# Antibody contacts on a nuclear transport factor 2 family protein

How does an antibody grip a surface that mixes charged side chains and exposed backbone with a few aliphatic and aromatic groups? Polar atoms that lose their water need new partners, while nonpolar ones need a close fit. This site, on a nuclear transport factor 2 family protein from Bacteroidota, poses both problems.

Target: MENFGTSAALITAVLMNYFSGIYNGDVPLLKSVFHSQAIVGFDINGETHFKTVNQYLEGVKNRKSPHELGEEFKMKILSLEIINNTAVAKVQVPIFDYDYYDLLSLIFVDGKWVISNKLATKVN

Starting antibody Fv: VH: QVQLQESGPGLVKPSQTLSLTCSFSGFADRSGGQGVGWIRQPSGKGLEWLAHIYRKGRKFYNPSLKSRLTISKDTSKNQVSLKITSVTAADTAVYFCAHLDIQTYNFDYWGQGTLVTVSS VL: DIQMTQSTSSLSASVGDRVTITCRASQSISKWLNWYQQKPGKAVKLLIYYADKLYSGVPSRFSGSGSGTDYTLTISSLQQEDFATYFCQQAKSLPITFGQGTKLEIK

This is the structural model for those sequences.
């Protein structure tokens, strides 16, 4: 139980850095919140696309950021569940004129929480 | 396949309102946001961006013409319209509509254009 | 507003030639530069985005380069179908602005 309160605060900080990284197109910050072997998956109209972290980050580098486009920051954590050194989070990431929902898995490794998998889909 | 087609009046008298319609199809969902824009080209001259509208309705206008421009969309008909008020001979051009990729701000699919002549 | 200048309005070249078209911005645009091809009676085509990214389906003989204010489009070995007018467009900020175009003519 001690680990839940402390872990929730640490994971929340990781998720806020994830949001800030996306909003500002901050590749170094985004890289810092992912495990190097993390997989980034996207569901686009029932087609599945998988990227390594480096492939995902290259895409971020080669696009305008939501901040550059003048979008409001509307990202939020919808739910968080923690079991020992693992966690799952559902987050909302409204960017690029779409409502994205990200299903994130996290793991505590080498003294910190990192995102181990991202699955994203867009709604409306 | 993405397709866009402009329709317009061909000839408009000075001081009247020019109305253009872009009919489009084949816009598949993308990982990034989408829009439709209007670009014009006077004979023998360069391209001038006029306005664009995002899928969810956010509108953007060229400030040099903003007081004369109105862009709108009808989602049920897959149409985007542009109105230009108080036209003069300077508004004579070929008018294009084009699909906008919001993430990289490029126009990756264009219609063939429609000529509008402003003449007495 | 960012002005885009294509200093050469017309070029003559032969099939097989290496052709370079230049575009200059009035201020730094940080590689937010797109290239288009226009032929009479045909829809305009996107060739290059973000200065050097080849758009899907565009032949690999087309390439882009540049940074800051100076950008180039290169056709490594000119083909018959490449005779057209080429436009640059900055995507750095609104209003979106285009170069005046460079017409590539057969010699």
């Amino acid at each position: 139980m001690e680990n839940f309160g402390t872990s929730a605060a640490l994971i929340t900080a990781v998720l806020m850095n994830y949001f800030s990284g996306i909003y500002n197109g901050d590749v170094p910050l985004l890289k810092s919140v992912f495990h190097s072997q993390a997989i980034v998956g996207f569901d686009i109209n029932g087609e599945t696309h998988f990227k390594t972290v480096n492939q995902y980050l290259e895409g971020v580098k080669n696009r305008k950021s939501p901040h550059e486009l003048g979008e409001e920051f509307k990202m939020k954590i919808l739910s968080l569940e923690i079991i020992n050194n693992t966690a799952v989070a559902k987050v909302q990431v409204p960017i690029f004129d779409y409502d994205y929902y990200d299903l994130l898995s996290l793991i505590f490794v080498d003294g910190k929480w990192v995102i181990s998998n991202k699955l994203a889909t867009k709604v409306n | 396949q993405v397709q866009l087609q402009e329709s317009g009046p061909g000839l408009v008298k000075p001081s009247q309102t020019l109305s253009l319609t872009c009919s489009f199809s084949g816009f598949a969902d993308r990982s990034g946001g989408q829009g439709v824009g209007w670009i014009r080209q006077p004979s023998g001259k360069g391209l001038e961006w006029l306005a664009h509208i995002y899928r969810k309705g956010r509108k953007f206008y060229n400030p040099s013409l903003k007081s004369r421009l109105t862009i709108s969309k009808d989602t049920s008909k897959n149409q985007v319209s542009l109105k230009i008020t108080s036209v003069t001979a300077a508004d004579t051009a070929v008018y294009f509509c084009a699909h906008l990729d919001i993430q990289t701000y490029n126009f990756d699919y264009w219609g063939q254009g429609t000529l509008v002549t402003v003449s007495s | 507003d960012i002005q885009m200048t294509q200093s050469t309005s017309s070029l003559s070249a032969s099939v097989g030639d290496r052709v370079t078209i230049t575009c200059r911005a009035s201020q730094s645009i940080s590689k937010w530069l797109n290239w288009y091809q226009q032929k009479p009676g045909k829809a305009v085509k996107l060739l290059i985005y973000y200065a050097d990214k080849l758009y899907s389906g565009v032949p690999s003989r087309f390439s882009g380069s540049g940074s800051g204010t100076d950008y180039t489009l290169t056709i490594s070995s000119l083909q018959q179908e490449d005779f057209a007018t080429y436009f640059c467009q900055q995507a750095k900020s609104l209003p979106i602005t285009f170069g005046q175009g460079t017409k590539l003519e057969i010699k």

All structures are computed, and each outcome comes from comparing predicted interfaces, with nothing measured. Binder residues carry HC (heavy chain) or LC (light chain), and unprefixed residues are the target's. Numbering is sequential along each chain.

## The heavy loops around Leu69 and Phe96

The first variant is HC Y54W + T104Y. In CDR-H2, HC Tyr54 rests on Asp97, while HC Thr104 in CDR-H3 only grazes Asn62. If these edits are made, the binder is predicted to bind better, and they are carried forward. HC Trp54 spans Leu69, Glu71 and Asp97, and HC Tyr104 lies against Asn62 and Arg63. The larger side chains probably cover enough surface to offset some lost hydrogen bonds, though neither can be credited alone.

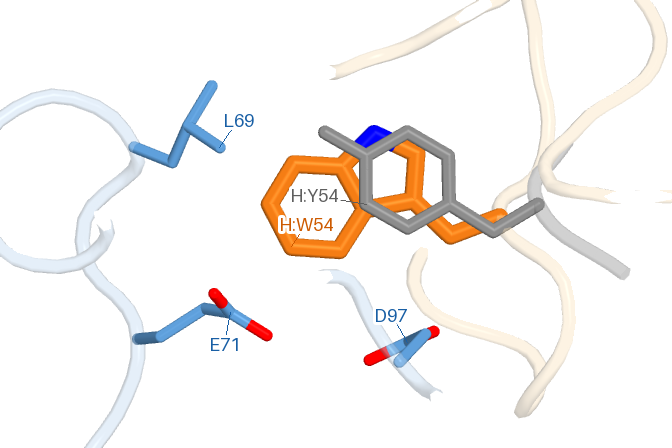
HC Y54W beside Leu69, Glu71 and Asp97, with the old side chain gray, the new one orange and target residues blue. Only one of the repeated predictions is pictured each time, with dashes for its possible hydrogen bonds; the text follows the consensus of the predictions, so the two can differ.

HC I102L + LC S30G changes an isoleucine touching Leu69 and Phe96 and a serine with no lasting contact. Our model suggests that recognition is essentially unaffected, so the running best stays. HC Leu102 keeps Phe96 but loses Leu69, and new hydrogen bonds elsewhere may compensate.

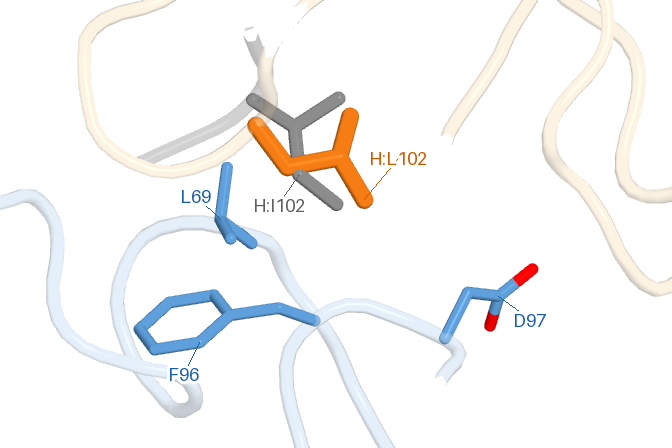
HC I102L with Leu69, Phe96 and Asp97.

In HC A28S + Q103E, the original alanine touches Asn45, and the glutamine lies on Phe96 while pairing its backbone with that of Lys64. The predicted direction for binding is steeply downward. No reliable pose emerges, so contacts cannot explain the drop, although a charge beside Phe96 could be costly.

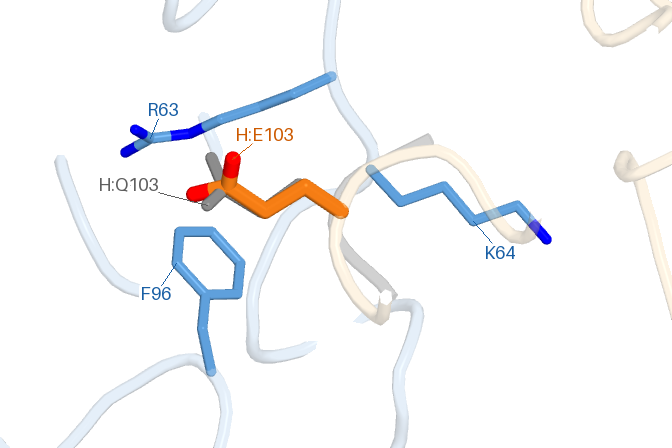
HC Q103E with Arg63, Lys64 and Phe96.

HC I102V + LC K53H shortens the isoleucine on Leu69 and Phe96 and replaces a lysine resting on Asn62. Put simply, the binder is expected to stick much as before, and neither edit is kept. HC Val102 holds only Phe96 and LC His53 skims Asn62, suggesting that the lost packing matters little here.

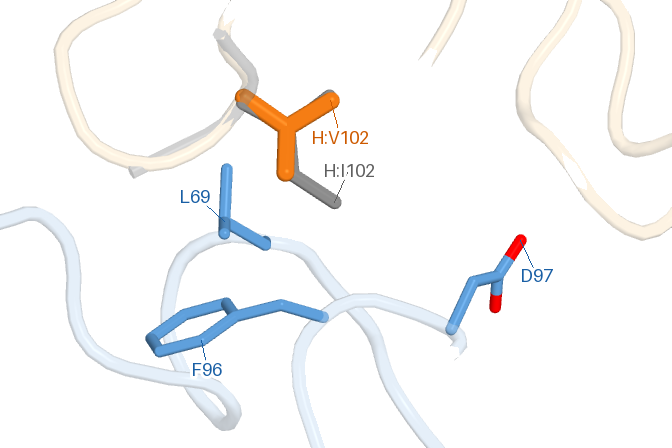
HC I102V with Leu69, Phe96 and Asp97.

## CDR-H1 near Asn45 and Tyr100

HC A28P + G35A replaces the alanine on Asn45 and a glycine with no stable target contact. The pair is predicted to be favorable for binding and joins the running best. Neither new residue holds the target, but HC Asp29 trades its hydrogen bond to Tyr98 for one to Asn45 and a salt bridge with Lys122. Both edits restrict backbone motion, so they may work by shaping the loop.

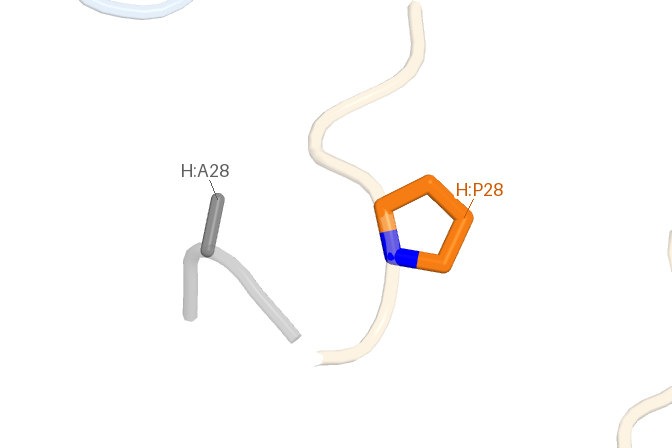
HC A28P, with the old binder laid onto the new pose and no target residue near enough to draw.

HC S31A + I102L alters a serine whose backbone bonds to Tyr100, along with the isoleucine on Leu69 and Phe96. This binder is modelled as a weaker hit than the running best. HC Ala31 retains the bond, but HC Leu102 merely brushes Lys64 and Leu69, and HC Gln103 leaves Phe96. Losing Phe96, which the earlier leucine variant held, is a plausible cause.

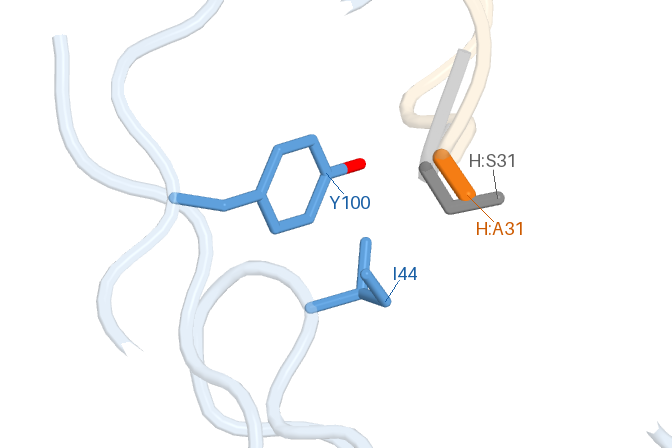
HC S31A with Ile44 and Tyr100.

Before HC R30S + G32D, the arginine's backbone bonds to Lys122 and the glycine lightly touches Phe96, Tyr98 and Tyr100. With these edits, the binder is predicted to bind about equally well, and the running best stands. HC Ser30 packs against and bonds to Tyr98, which HC Asp32 grazes. New backbone bonds to Asn45 and Tyr98 seem to balance losses that include the Tyr100 bond.

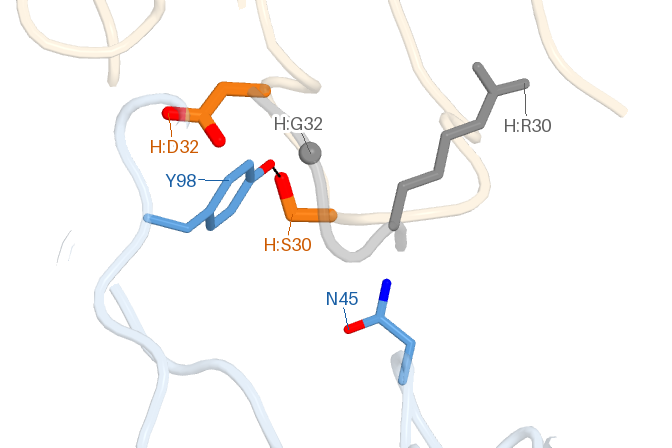
HC R30S + G32D with Asn45 and Tyr98, the old binder laid onto the new pose.

## CDR-H2 along Asp97

HC R55F + R58M removes two arginines. HC Arg55 hydrogen-bonds with Asp97 and lies against it and Tyr98, while HC Arg58 bonds to the backbone of Leu69 and Gly70. Our model suggests that the pair severely hinders recognition. The variant cannot be placed with confidence, perhaps because neither new side chain can donate those hydrogen bonds.

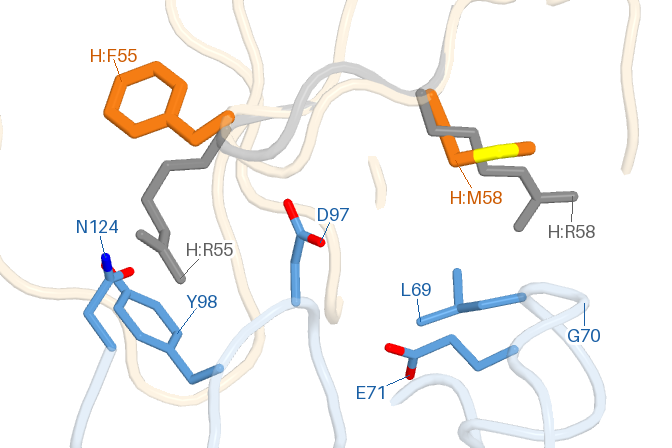
HC R55F + R58M laid onto the earlier design's pose, with Leu69, Gly70, Asp97 and Tyr98.

HC G32I + R55Y replaces the glycine skimming Phe96, Tyr98 and Tyr100 and the arginine on Asp97. Computed binding moves sharply downward. HC Ile32 finds no steady partner, HC Tyr55 keeps only its own backbone bond to Asp97, and HC Arg30 loses its bond to Lys122. A ring probably substitutes poorly for arginine beside an acidic residue, though bulk at HC 32 may also hurt.

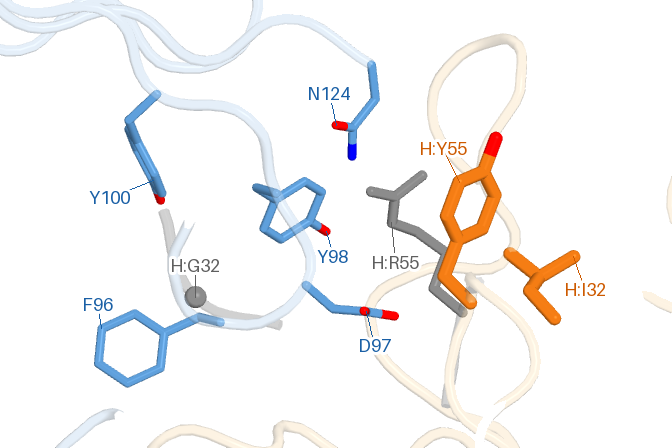
HC G32I + R55Y with Phe96, Asp97, Tyr98 and Tyr100.

## CDR-L3 and CDR-H3 at Lys64 and Leu69

HC S31A + LC P95S changes the serine bonded through its backbone to Tyr100 and a proline without steady contact. Put simply, the binder is predicted to stick more tightly, and both edits are kept. HC Ala31 preserves the bond and LC Ser95 stays off the target, but LC Leu94 now reaches Leu69, while HC Arg58 lets go of Gly70. Removing proline may let CDR-L3 settle closer, although no variant isolates that edit.

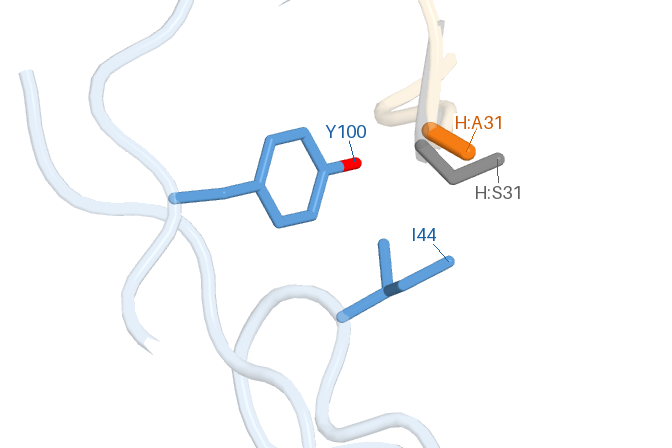
HC S31A beside Ile44 and Tyr100.

HC G32A + Y105E edits the glycine near the target's aromatic rings and a tyrosine lying on Leu69. The combination is computed to be unfavorable for binding. HC Glu105 still touches Leu69 and gains a salt bridge with Lys64, while HC Ala32 makes no lasting contact. CDR-H1 loses its backbone bonds to Phe96 and Tyr100 and HC Ile102 leaves Leu69, which probably outweighs the new charge pair.

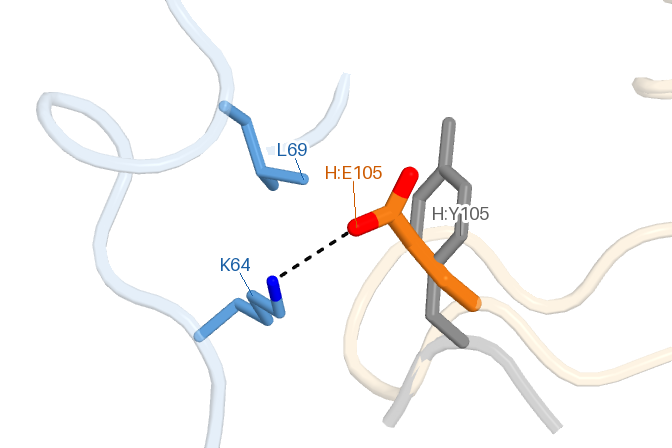
HC Y105E with Lys64 and Leu69.

HC I102R + LC L94R replaces two residues that meet Leu69, the isoleucine also touching Phe96. The result is a far weaker predicted hit than the running best. There is no trustworthy pose to inspect, but two long, charged side chains would likely suit this nonpolar patch badly.

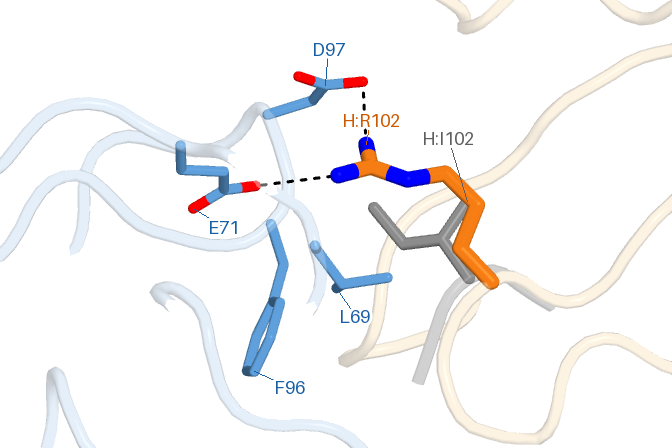
HC I102R with Leu69, Glu71, Phe96 and Asp97.

## The Glu71 and Asp97 surface and its neighbors

In HC R30S + W54R, the outgoing arginine brushes Ile44, Tyr98 and Lys122, and the tryptophan covers Leu69, Glu71 and Asp97. If both are changed, the binder is expected to bind worse. HC Ser30 bonds through its backbone to Lys122, and HC Arg54 forms salt bridges with Glu71 and Asp97 and bonds to the Leu69 backbone. However, HC Arg55 and HC Lys56 lose their backbone bonds to Asp97. The charge pairs apparently cannot repay that loss and the missing ring.

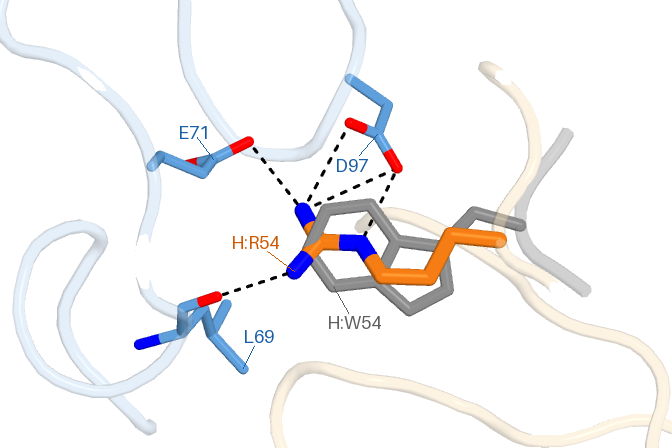
HC W54R with Leu69, Glu71 and Asp97.

HC W54Y + Y104L exchanges that same tryptophan and the tyrosine resting on Arg63. Our model suggests that this hinders recognition. HC Tyr54 reaches only Asp97, and HC Leu104 scarcely meets Asn62 and Arg63. As in the first variant, broad aromatic coverage seems to matter.

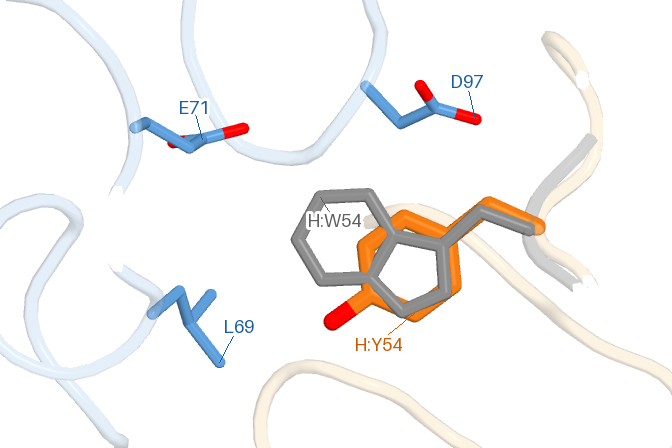
HC W54Y with Leu69, Glu71 and Asp97.

HC G33I + Q103V alters residues that pair backbone to backbone with Phe96 and Lys64 respectively, the glutamine also lying on Arg63 and Phe96. The direction of predicted binding is downward. HC Val103 retains all of glutamine's contacts, whereas HC Ile33 only grazes Tyr98, and the CDR-H1 bonds to Phe96 and Tyr100 disappear. This points toward the loss of glycine without proving it responsible.

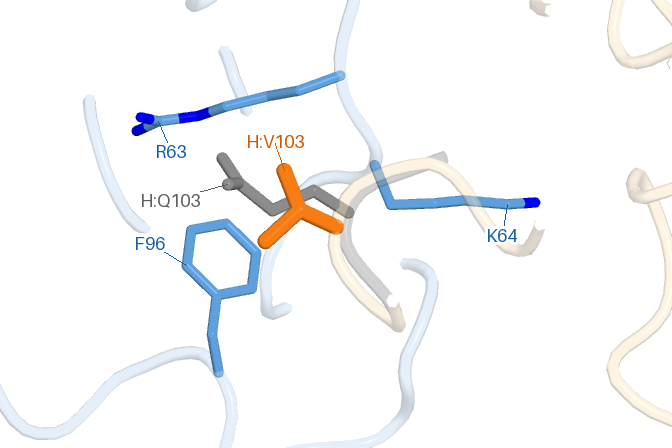
HC Q103V with Arg63, Lys64 and Phe96.

HC A31W + W54V enlarges the alanine bonded to Tyr100 and shrinks the tryptophan across Leu69, Glu71 and Asp97. In plain terms, the modelled binder sticks far less tightly. HC Trp31 lies on Asn124 instead, HC Val54 touches only Asp97, and HC Asp29 loses Asn45 and Lys122. A displaced CDR-H1 probably compounds the reduced packing.

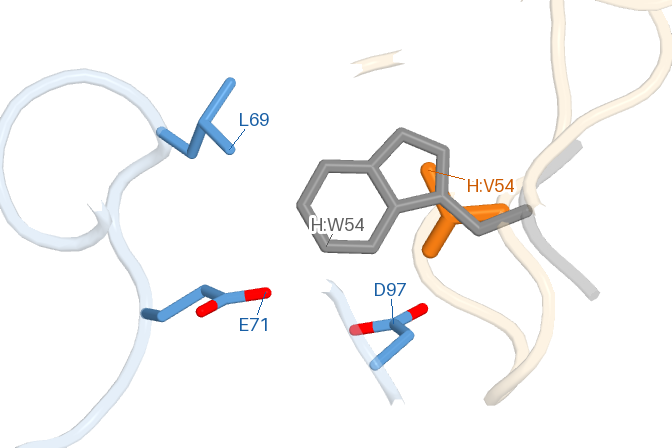
HC W54V with Leu69, Glu71 and Asp97.

## The edges at Lys122 and Asn62

HC D29H + LC K53S replaces the aspartate engaging Ile44, Asn45 and Lys122, plus a lysine skimming Glu58 and Asn62. The pair is predicted to be roughly neutral for binding and is not kept. HC His29 simply rests on Asn45 and LC Ser53 has no stable contact, so the Lys122 salt bridge appears dispensable.

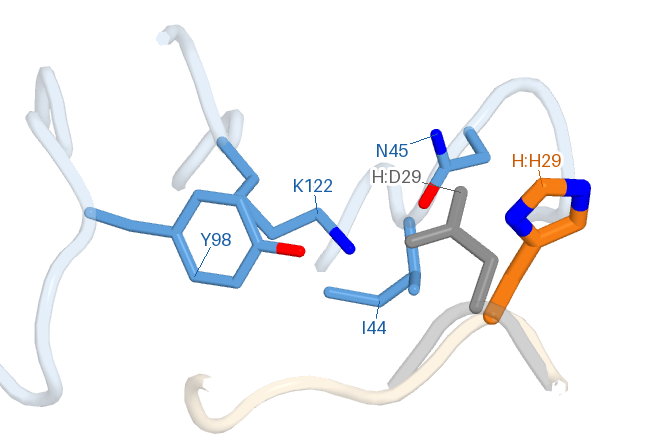
HC D29H with Ile44, Asn45, Tyr98 and Lys122.

## The whole interface

The overall best carries HC A28P + S31A + G35A + Y54W + T104Y and LC P95S. Its interface is confidently modelled, and it is predicted to bind far better than the start.

Final design: VH: QVQLQESGPGLVKPSQTLSLTCSFSGFPDRAGGQAVGWIRQPSGKGLEWLAHIWRKGRKFYNPSLKSRLTISKDTSKNQVSLKITSVTAADTAVYFCAHLDIQYYNFDYWGQGTLVTVSS VL: DIQMTQSTSSLSASVGDRVTITCRASQSISKWLNWYQQKPGKAVKLLIYYADKLYSGVPSRFSGSGSGTDYTLTISSLQQEDFATYFCQQAKSLSITFGQGTKLEIK

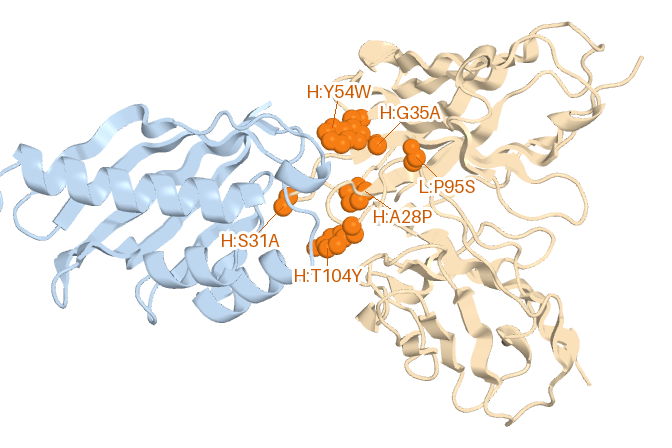
The final complex, with the target pale blue, the binder pale orange and side chains that differ from the start as orange spheres.

The predictions favor broad aromatics, with HC Trp54 across Leu69, Glu71 and Asp97 and HC Tyr104 on Arg63. They also favor uncharged packing around Leu69 and Phe96, supplied by HC Ile102, HC Gln103, HC Tyr105 and LC Leu94. Basic hydrogen-bond donors suit the rest of CDR-H2, where HC Arg55 and HC Lys56 engage Asp97, the lysine pairs with Asp99, and HC Arg58 reaches the Leu69 backbone.

In CDR-H1, the models prefer small residues at HC 31 to 33, whose backbone approaches Phe96 and Tyr100, with HC Pro28 and HC Ala35 possibly setting the loop's shape. Although the evidence comes from paired edits, it argues against bulk at HC 31 to 33, aromatic replacements for HC Arg55, and new charges around Leu69 and Phe96, even where they add a salt bridge.